# Maturing a Minibinder Against a CBS Domain-Containing Protein

The target is a CBS domain-containing protein from Cyanobacteriota.

Target sequence: MMKAEEIMTTDVVTISGLATIAEAVELMKDKGLRALIVERRNDNDPYGIVTETDIIYKVAAYGKDPKEMRVYEIMTKPCIVVNPELGVEYVARLFANTRTRRAPVVKGKLLGIISISDILKKSDFVEKPKSNFELYCEENPSALEARIYDD

Starting binder sequence: MTTFRLRRSPDDEDSSGTLFVNGDKAVLQELDGDNFEVSAAPEVLAAVRELVRELGLEFDEWSPPSIPADELRAILDELGAELVPFR

Everything below, structures and outcomes alike, is an in silico prediction based on a model's own scoring of the interface; nothing was measured.

## The N-terminal loop and the first strands

The first mutant joined M1F and D24T. Taken together, M1F/D24T appeared, in the predictions, to disfavor binding strongly. In the current lead, here still the starting design, the binder's Met1 sat in a loop against the target's Thr98, while Asp24 had no steady partner. The mutant's complex was not modelled reliably, so its new contacts are unknown. Phenylalanine's rigid ring may suit the spot beside Thr98 less well than flexible methionine, but the pair was never separated. The lead was unchanged.

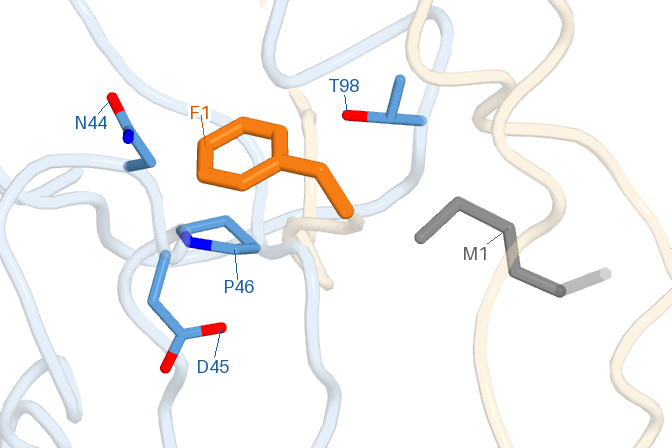
Close-up of M1F laid onto the earlier design's pose, with the old side chain gray, the new one orange and the target's Asn44, Asp45, Pro46 and Thr98 blue. Each close-up shows one of several predicted models, with close polar atoms joined by dashes; only those that persist from model to model count as bonds in the text.

Next came T18S/N35H/W62K. Against the current lead, predicted binding gave the advantage to the lead. The binder's Thr18 had rested on the target's Pro78, and Asn35 had only grazed Leu86 and Leu94. Trp62 had covered a broad patch: Gly17, Leu18, Arg41, Tyr72, Met75 and Lys77. Lysine has no aromatic surface to cover that patch, which may have cost something, though the modelled pose was too uncertain to show it. None of the three mutations was kept.

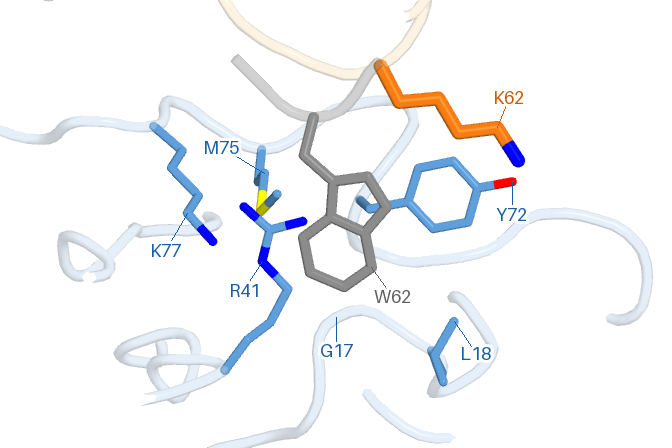
Close-up of W62K laid onto the earlier design's pose, with the target's Gly17, Leu18, Arg41, Tyr72, Met75 and Lys77.

The third mutant carried R5Y/V27A. Predicted scoring placed it far below the current lead. On the binder's first strand, Arg5 had lain against the target's Pro78; on its third, Val27 had touched Asn97 and Thr98. Alanine is smaller than valine and probably covered less of that surface. No trustworthy model of the new contacts emerged, and the lead stood.

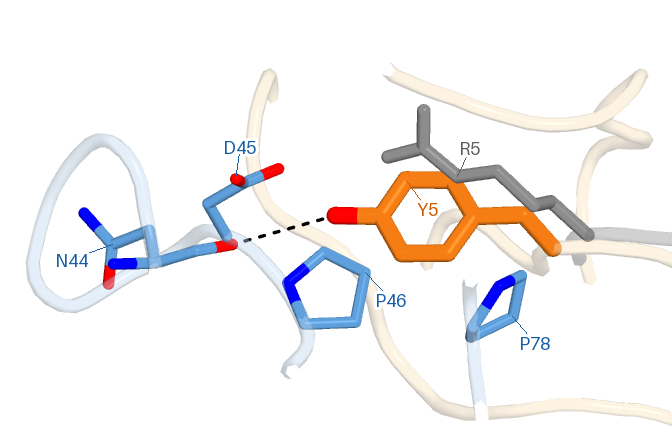
Close-up of R5Y, with the target's Asn44, Asp45, Pro46 and Pro78.

R5H/F20W/D60N followed. Relative to the current lead, this mutant was predicted to make the interaction with the target weaker. Arg5 again gave up its place on Pro78, and Phe20 its place on the target's Cys79 and Ile80. Asp60 had formed a salt bridge with the target's Arg41, and neutral asparagine cannot replace that charge pairing, a plausible part of the loss. The new pose was unclear, and the lead stayed as it was.

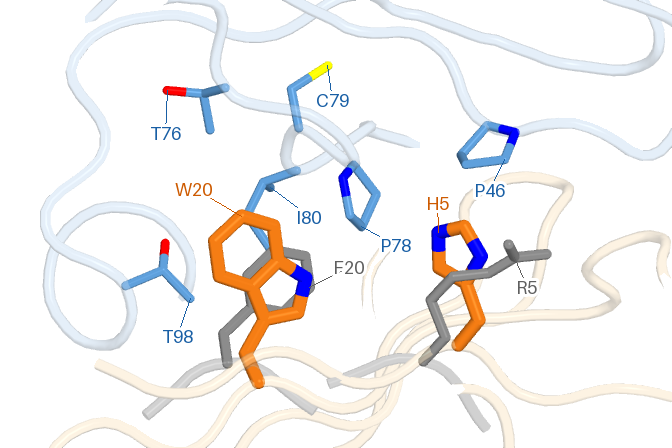
Close-up of F20W and R5H, with the target's Pro46, Thr76, Pro78, Cys79, Ile80 and Thr98.

## The central strands and the C-terminal loop

With Q29K/R87V in place, the binder's engagement with the target was predicted to be severely impaired. Gln29, on the third strand, had used its side chain to hydrogen-bond the backbone of the target's Val81, and also rested on that residue. Arg87, at the binder's C-terminus, had leaned on Tyr90. Lysine may have set an unpaired charge against greasy Val81, but no settled pose was available to confirm it. Neither mutation was kept.

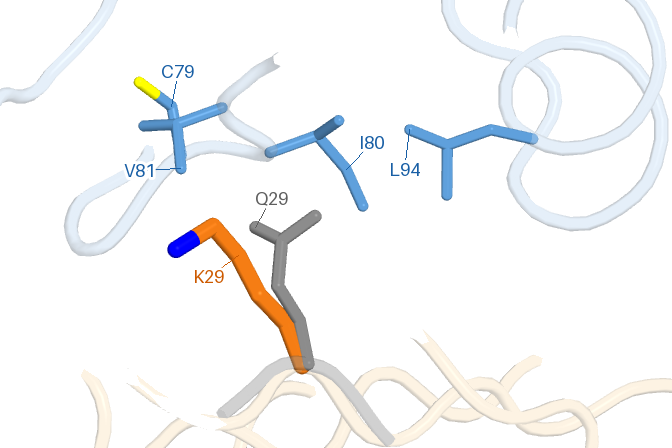
Close-up of Q29K laid onto the earlier design's pose, with the target's Cys79, Ile80, Val81 and Leu94.

F20Y was then combined with F86V. Taken together, the two appeared to disfavor binding strongly, by the model's estimate. Phe20 sat against the target's Cys79 and Ile80; Phe86 covered Tyr90, Arg93 and Leu94. Tyrosine keeps the ring but adds a polar hydroxyl, perhaps unwelcome in such an apolar place. The mutant's contacts could not be modelled with any certainty, and the lead was retained.

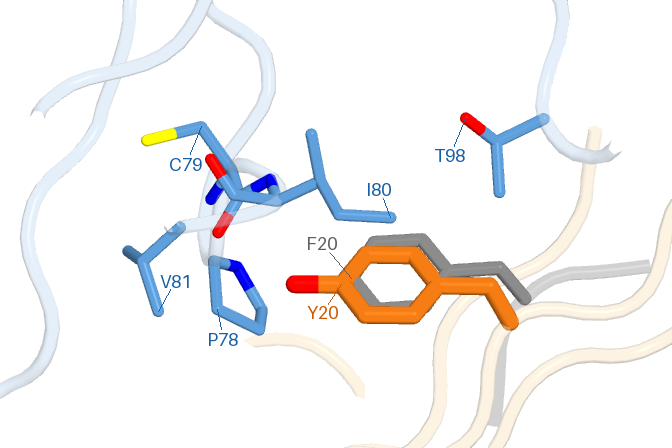
Close-up of F20Y, with the target's Pro78, Cys79, Ile80, Val81 and Thr98.

The following mutant was F20W/R87F. Against the current lead, predicted binding showed a large advantage to the lead. Tryptophan stays aromatic at position 20 but is bulkier than phenylalanine, and may have been too large for the space by Cys79 and Ile80. R87F also replaced a charged side chain beside the target's Tyr90 with a greasy one. With no dependable pose, the two effects could not be told apart, and both mutations were dropped.

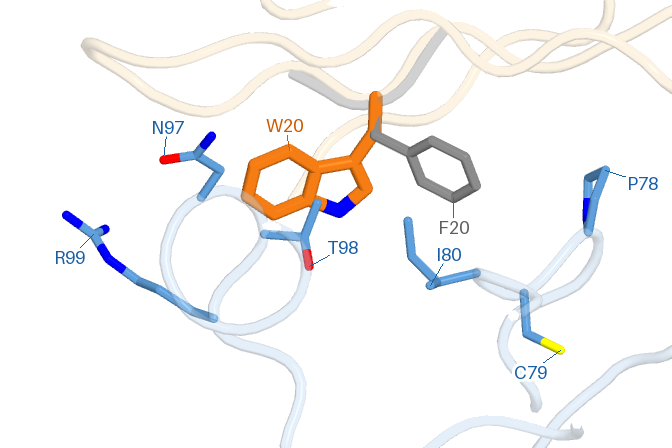
Close-up of F20W laid onto the earlier design's pose, with the target's Pro78, Cys79, Ile80, Asn97, Thr98 and Arg99.

## The fourth strand and its neighboring loops

D34N/W62K/F86L came next. Predicted scoring placed this mutant above the current lead, and it became the new lead with all three mutations. Asp34 had had no steady partner; Asn34 hydrogen-bonded the target's Asn83. Lys62 gave up the broad tryptophan patch for a slight touch on Glu73, and Leu86 kept Tyr90 and Leu94 but not Arg93.

The whole pose also shifted. Ser15 gained a backbone-to-backbone hydrogen bond with Asn44, while the salt bridge between Asp60 and the target's Arg41 was lost. The new bond to Asn83 may have helped, but the credit cannot be divided among the three.

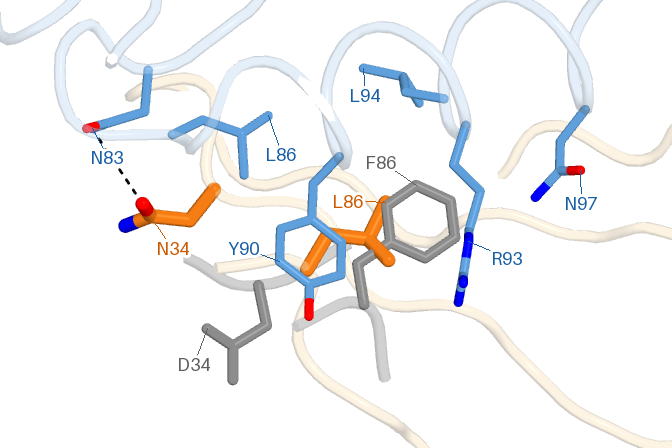
Close-up of F86L and D34N, with the target's Asn83, Leu86, Tyr90, Arg93, Leu94 and Asn97.

On this new lead, M1I/D32P/L86M was tried. Relative to the lead, the mutant was predicted to make the interaction much weaker. Met1 had touched the target's Thr98, Leu86 had covered Tyr90 and Leu94, and Asp32 had hydrogen-bonded Asn83 through its own backbone. Proline restricts the backbone and could have disturbed that bond, though the mutant's pose was too poorly defined to check. The lead was kept.

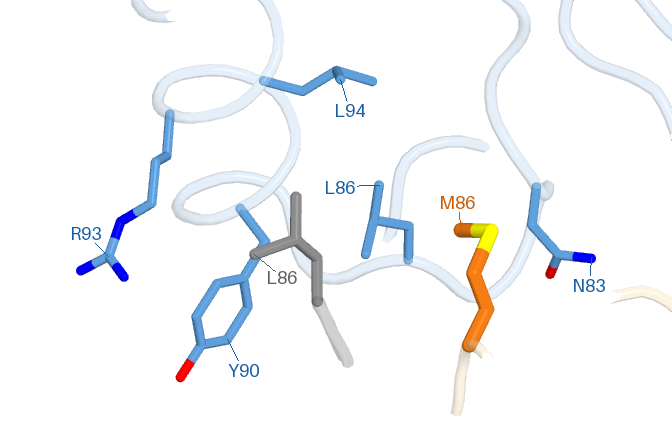
Close-up of L86M laid onto the earlier design's pose, with the target's Asn83, Leu86, Tyr90, Arg93 and Leu94.

S15H/F20W/L86W introduced three larger rings. If the binder took them on, its engagement with the target was predicted to be impaired. Yet the mutated residues themselves gained surface: His15 reached the target's Pro46 and Pro78, Trp20 added Thr98, and Trp86 added Arg93. Elsewhere, Gln29 lost its touch on Ile80, and Leu31 came away from Asn44 and Pro46. The added bulk may have displaced these neighbors. The lead did not change.

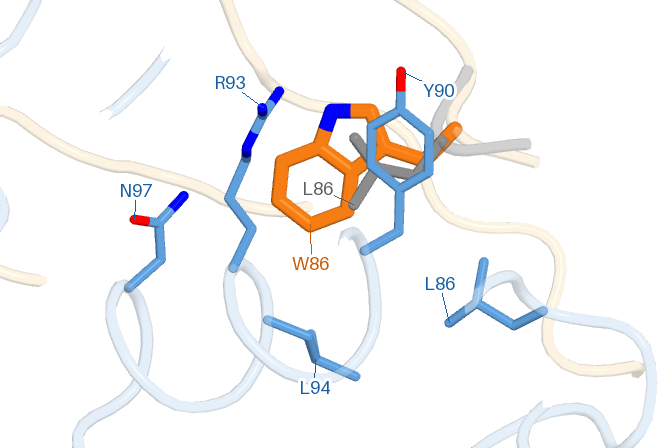
Close-up of L86W, with the old binder laid onto the new pose and the target's Leu86, Tyr90, Arg93, Leu94 and Asn97.

The next pair was L31F/R87K. Taken together, the two appeared to disfavor binding strongly in the predictions. Leu31 had nestled against the target's Asn44 and Pro46, whereas Phe31 only brushed Asp43. Lys87 lost the backbone-to-backbone hydrogen bond that Arg87 had made with Gly87. Bonds from Ser15 to Asn44, and from Gly33 and Asn34 to Asn83, disappeared too. The larger phenylalanine may not have fitted where leucine did. Both mutations were left behind.

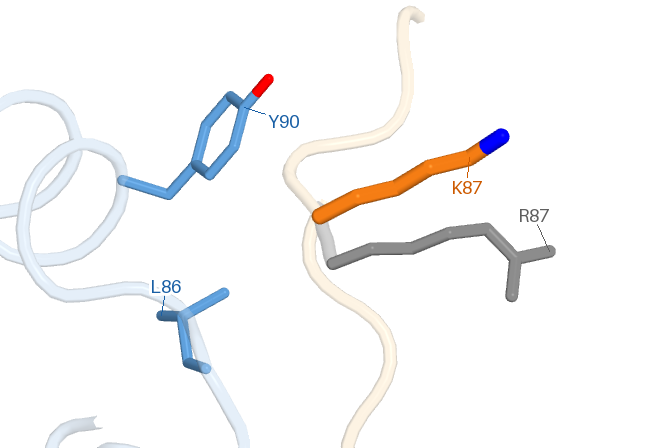
Close-up of R87K, with the target's Leu86 and Tyr90.

## Strand edges, the Asn44 loop and position 62

F20M/G33W/K62R was tested next. Against the current lead, predicted binding showed a large advantage to the lead. Phe20 had covered the target's Pro78, Cys79 and Ile80, Gly33 had shared a backbone-to-backbone hydrogen bond with Asn83, and Lys62 had only skimmed Glu73. Putting a very large side chain where glycine has none could well have crowded the strand pairing with Asn83. The mutant's own contacts remained unresolved, and the lead held.

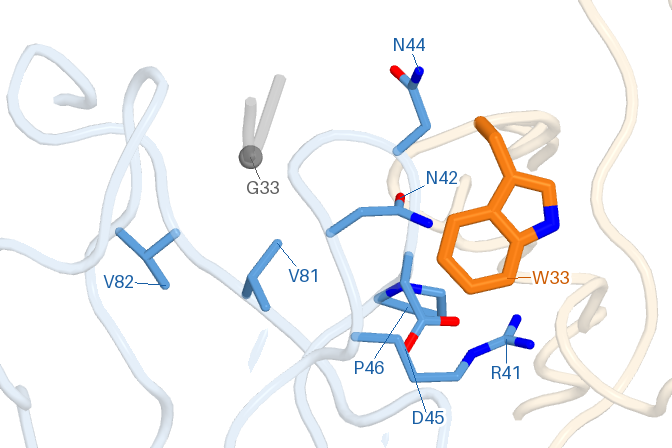
Close-up of G33W laid onto the earlier design's pose, with the target's Arg41, Asn42, Asn44, Asp45, Pro46, Val81 and Val82.

F20W returned, this time with L31E. Predicted scoring placed the pair far below the current lead. Leu31 had lain on the target's Asn44 and Pro46; glutamate replaces that greasy side chain with a charged one, a likely poor match for Pro46. No reliable pose was found for either mutated residue, and neither mutation was adopted.

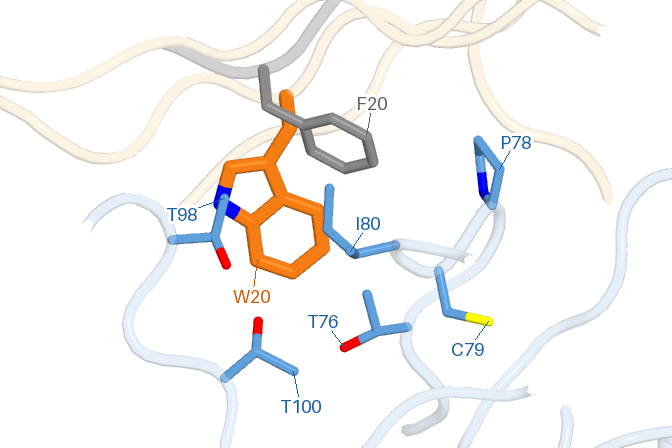
Close-up of F20W, with the target's Thr76, Pro78, Cys79, Ile80, Thr98 and Thr100.

K25R/R87D was the next mutant. Relative to the current lead, it was predicted to make the interaction much weaker. Arg25 stayed against the target's Asn97 and gained a hydrogen bond to it. Asp87, by contrast, lost the backbone bond to Gly87 and merely grazed Leu86 and Tyr90. Arg5 left Pro78, and the bonds from Ser15 to Asn44 and from Asn22 to the backbone of Asn97 were lost. Aspartate is shorter than arginine and opposite in charge, which may explain its poor hold. The lead was unaltered.

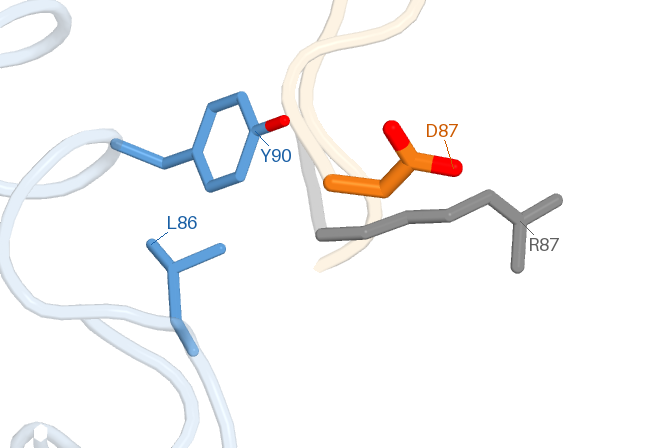
Close-up of R87D, with the target's Leu86 and Tyr90.

Then came R5Q/N34S/K62W. With these mutations, engagement with the target was predicted to be preserved, at about the lead's level. Trp62 recovered its broad patch around the target's Tyr72 and Met75, and Asp60 its salt bridge with Arg41. Against that, Ser34 lost the bond to Asn83, Gln5 scarcely met Pro46 and Pro78, and Leu31 left Asn44 and Pro46 as the pose shifted. Gains and losses may simply have offset each other. With no improvement, the lead was not replaced.

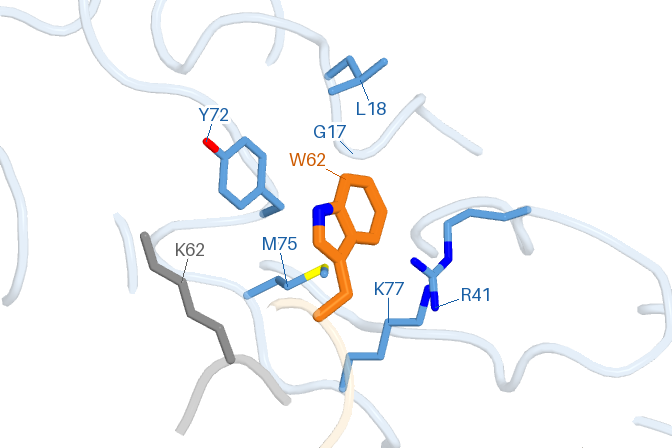
Close-up of K62W, with the old binder laid onto the new pose and the target's Gly17, Leu18, Arg41, Tyr72, Met75 and Lys77.

## The third and fourth strands

K25R was tried again, now with E30D. Taken together, the two appeared to favor binding in the predictions, and both were carried into a new lead. The contacts do not explain why. Arg25 rested on the target's Asn97 just as Lys25 had, Asp30 brushed Val81 as lightly as Glu30 had, and Leu86 even lost its touch on Leu94. Both mutations keep the charge of the residue they replace, so neither altered the binder's overall charge.

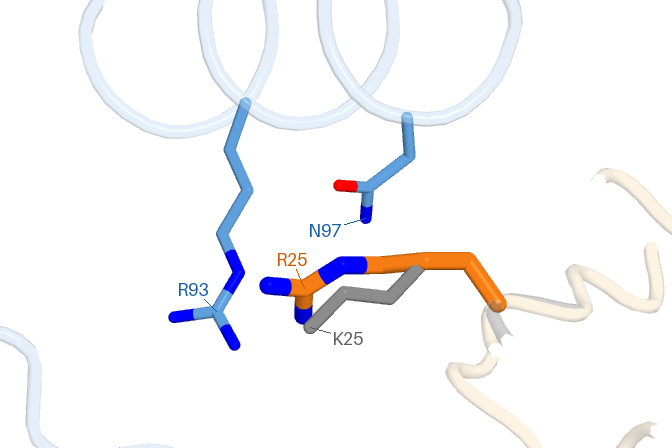
Close-up of K25R, with the old binder laid onto the new pose and the target's Arg93 and Asn97.

T3I/N35H was built on that lead. Against it, predicted binding showed a large advantage to the lead. His35 kept the side-chain hydrogen bond to the backbone of the target's Val81, stayed on Leu94 and added Tyr90. Ile3, however, barely met Pro78, where Thr3 had rested. The pose shifted, and Arg5 lost its salt bridge with Asp45. Losing that pairing of opposite charges may account for part of the drop. Neither mutation was kept.

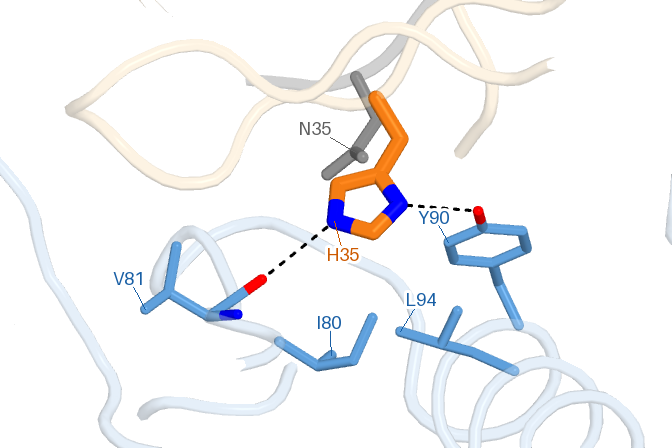
Close-up of N35H, with the old binder laid onto the new pose and the target's Ile80, Val81, Tyr90 and Leu94.

R25K/N35H paired the same histidine with a return to lysine at position 25. Predicted scoring placed it above the current lead, and both mutations were adopted. Lys25 still rested on the target's Asn97, and His35 held Val81 and Leu94 as Asn35 had. Gln29 gained a side-chain hydrogen bond to the backbone of Cys79, and Asn34 sat closer against Asn83, while Leu31 lost Pro46. The extra Gln29 bond may have helped, but it had also formed in the previous mutant, so it cannot be the whole story.

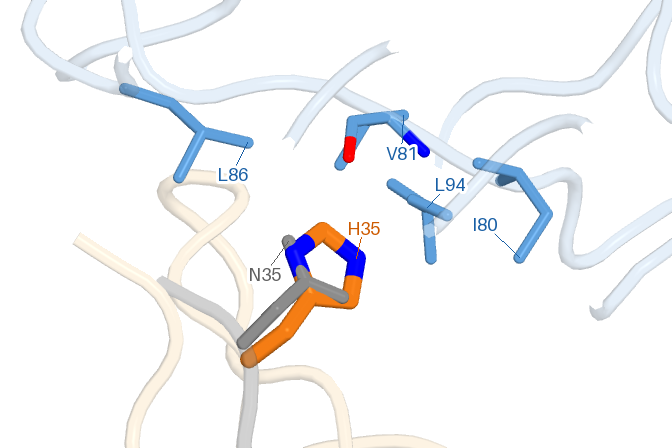
Close-up of N35H, with the target's Ile80, Val81, Leu86 and Leu94.

## The final design

This last lead was the best design overall, predicted to bind far better than the starting one. It differs from the start by E30D, D34N, N35H, W62K and F86L.

Final binder sequence: MTTFRLRRSPDDEDSSGTLFVNGDKAVLQDLDGNHFEVSAAPEVLAAVRELVRELGLEFDEKSPPSIPADELRAILDELGAELVPLR

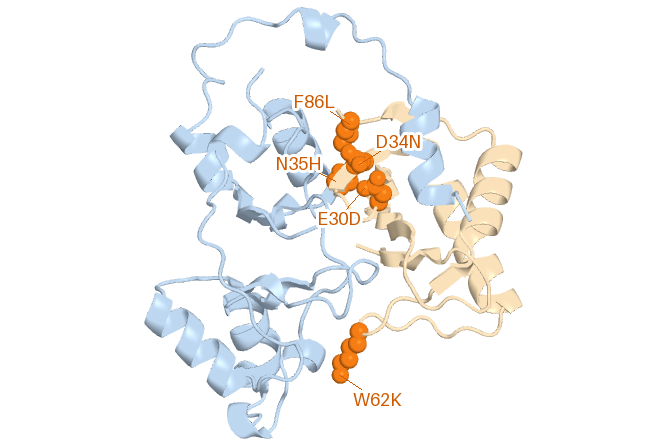
The whole final complex, with the target pale blue, the binder pale orange and the side chains that differ from the start shown as orange spheres.

## What this target wants from a binder

The predictions favor an apolar, aromatic side chain at binder position 20, against the target's Cys79 and Ile80. Phenylalanine was never bettered there: tyrosine, methionine and tryptophan all appeared in weaker mutants, though always alongside other mutations.

Beside it, the backbone of the target's Cys79 to Asn83 stretch rewards polar partners. Gln29 and His35 reach it with their side chains, Asp32 and Gly33 with their backbones, and Asn34 bonds Asn83. Proline at 32 and tryptophan at 33 both came in much weaker mutants, so they are best avoided. Histidine at 35 gave mixed results, depending on its companions.

Charge matters at the edges. In the final model, Asp30 and Asp32 form salt bridges with the target's Arg147, and Arg5 forms one with Asp45. Tyrosine and histidine at position 5 came in weaker mutants; glutamine came in one that held level. Lysine and arginine both served at 25, beside Asn97.

At 31, near Asn44, leucine is the safer choice over phenylalanine or glutamate. At 86, near Tyr90, leucine arrived with a gain, while valine, methionine and tryptophan came with losses. Arg87 is best left alone: valine, phenylalanine, lysine and aspartate all accompanied large predicted losses. Position 62 is less clear, since tryptophan's many contacts brought no evident advantage over lysine.

Above all, the predictions favor small changes that preserve the strand pairing over bulk added for extra contact. Most mutations were tested in company, so these are leanings, not proofs.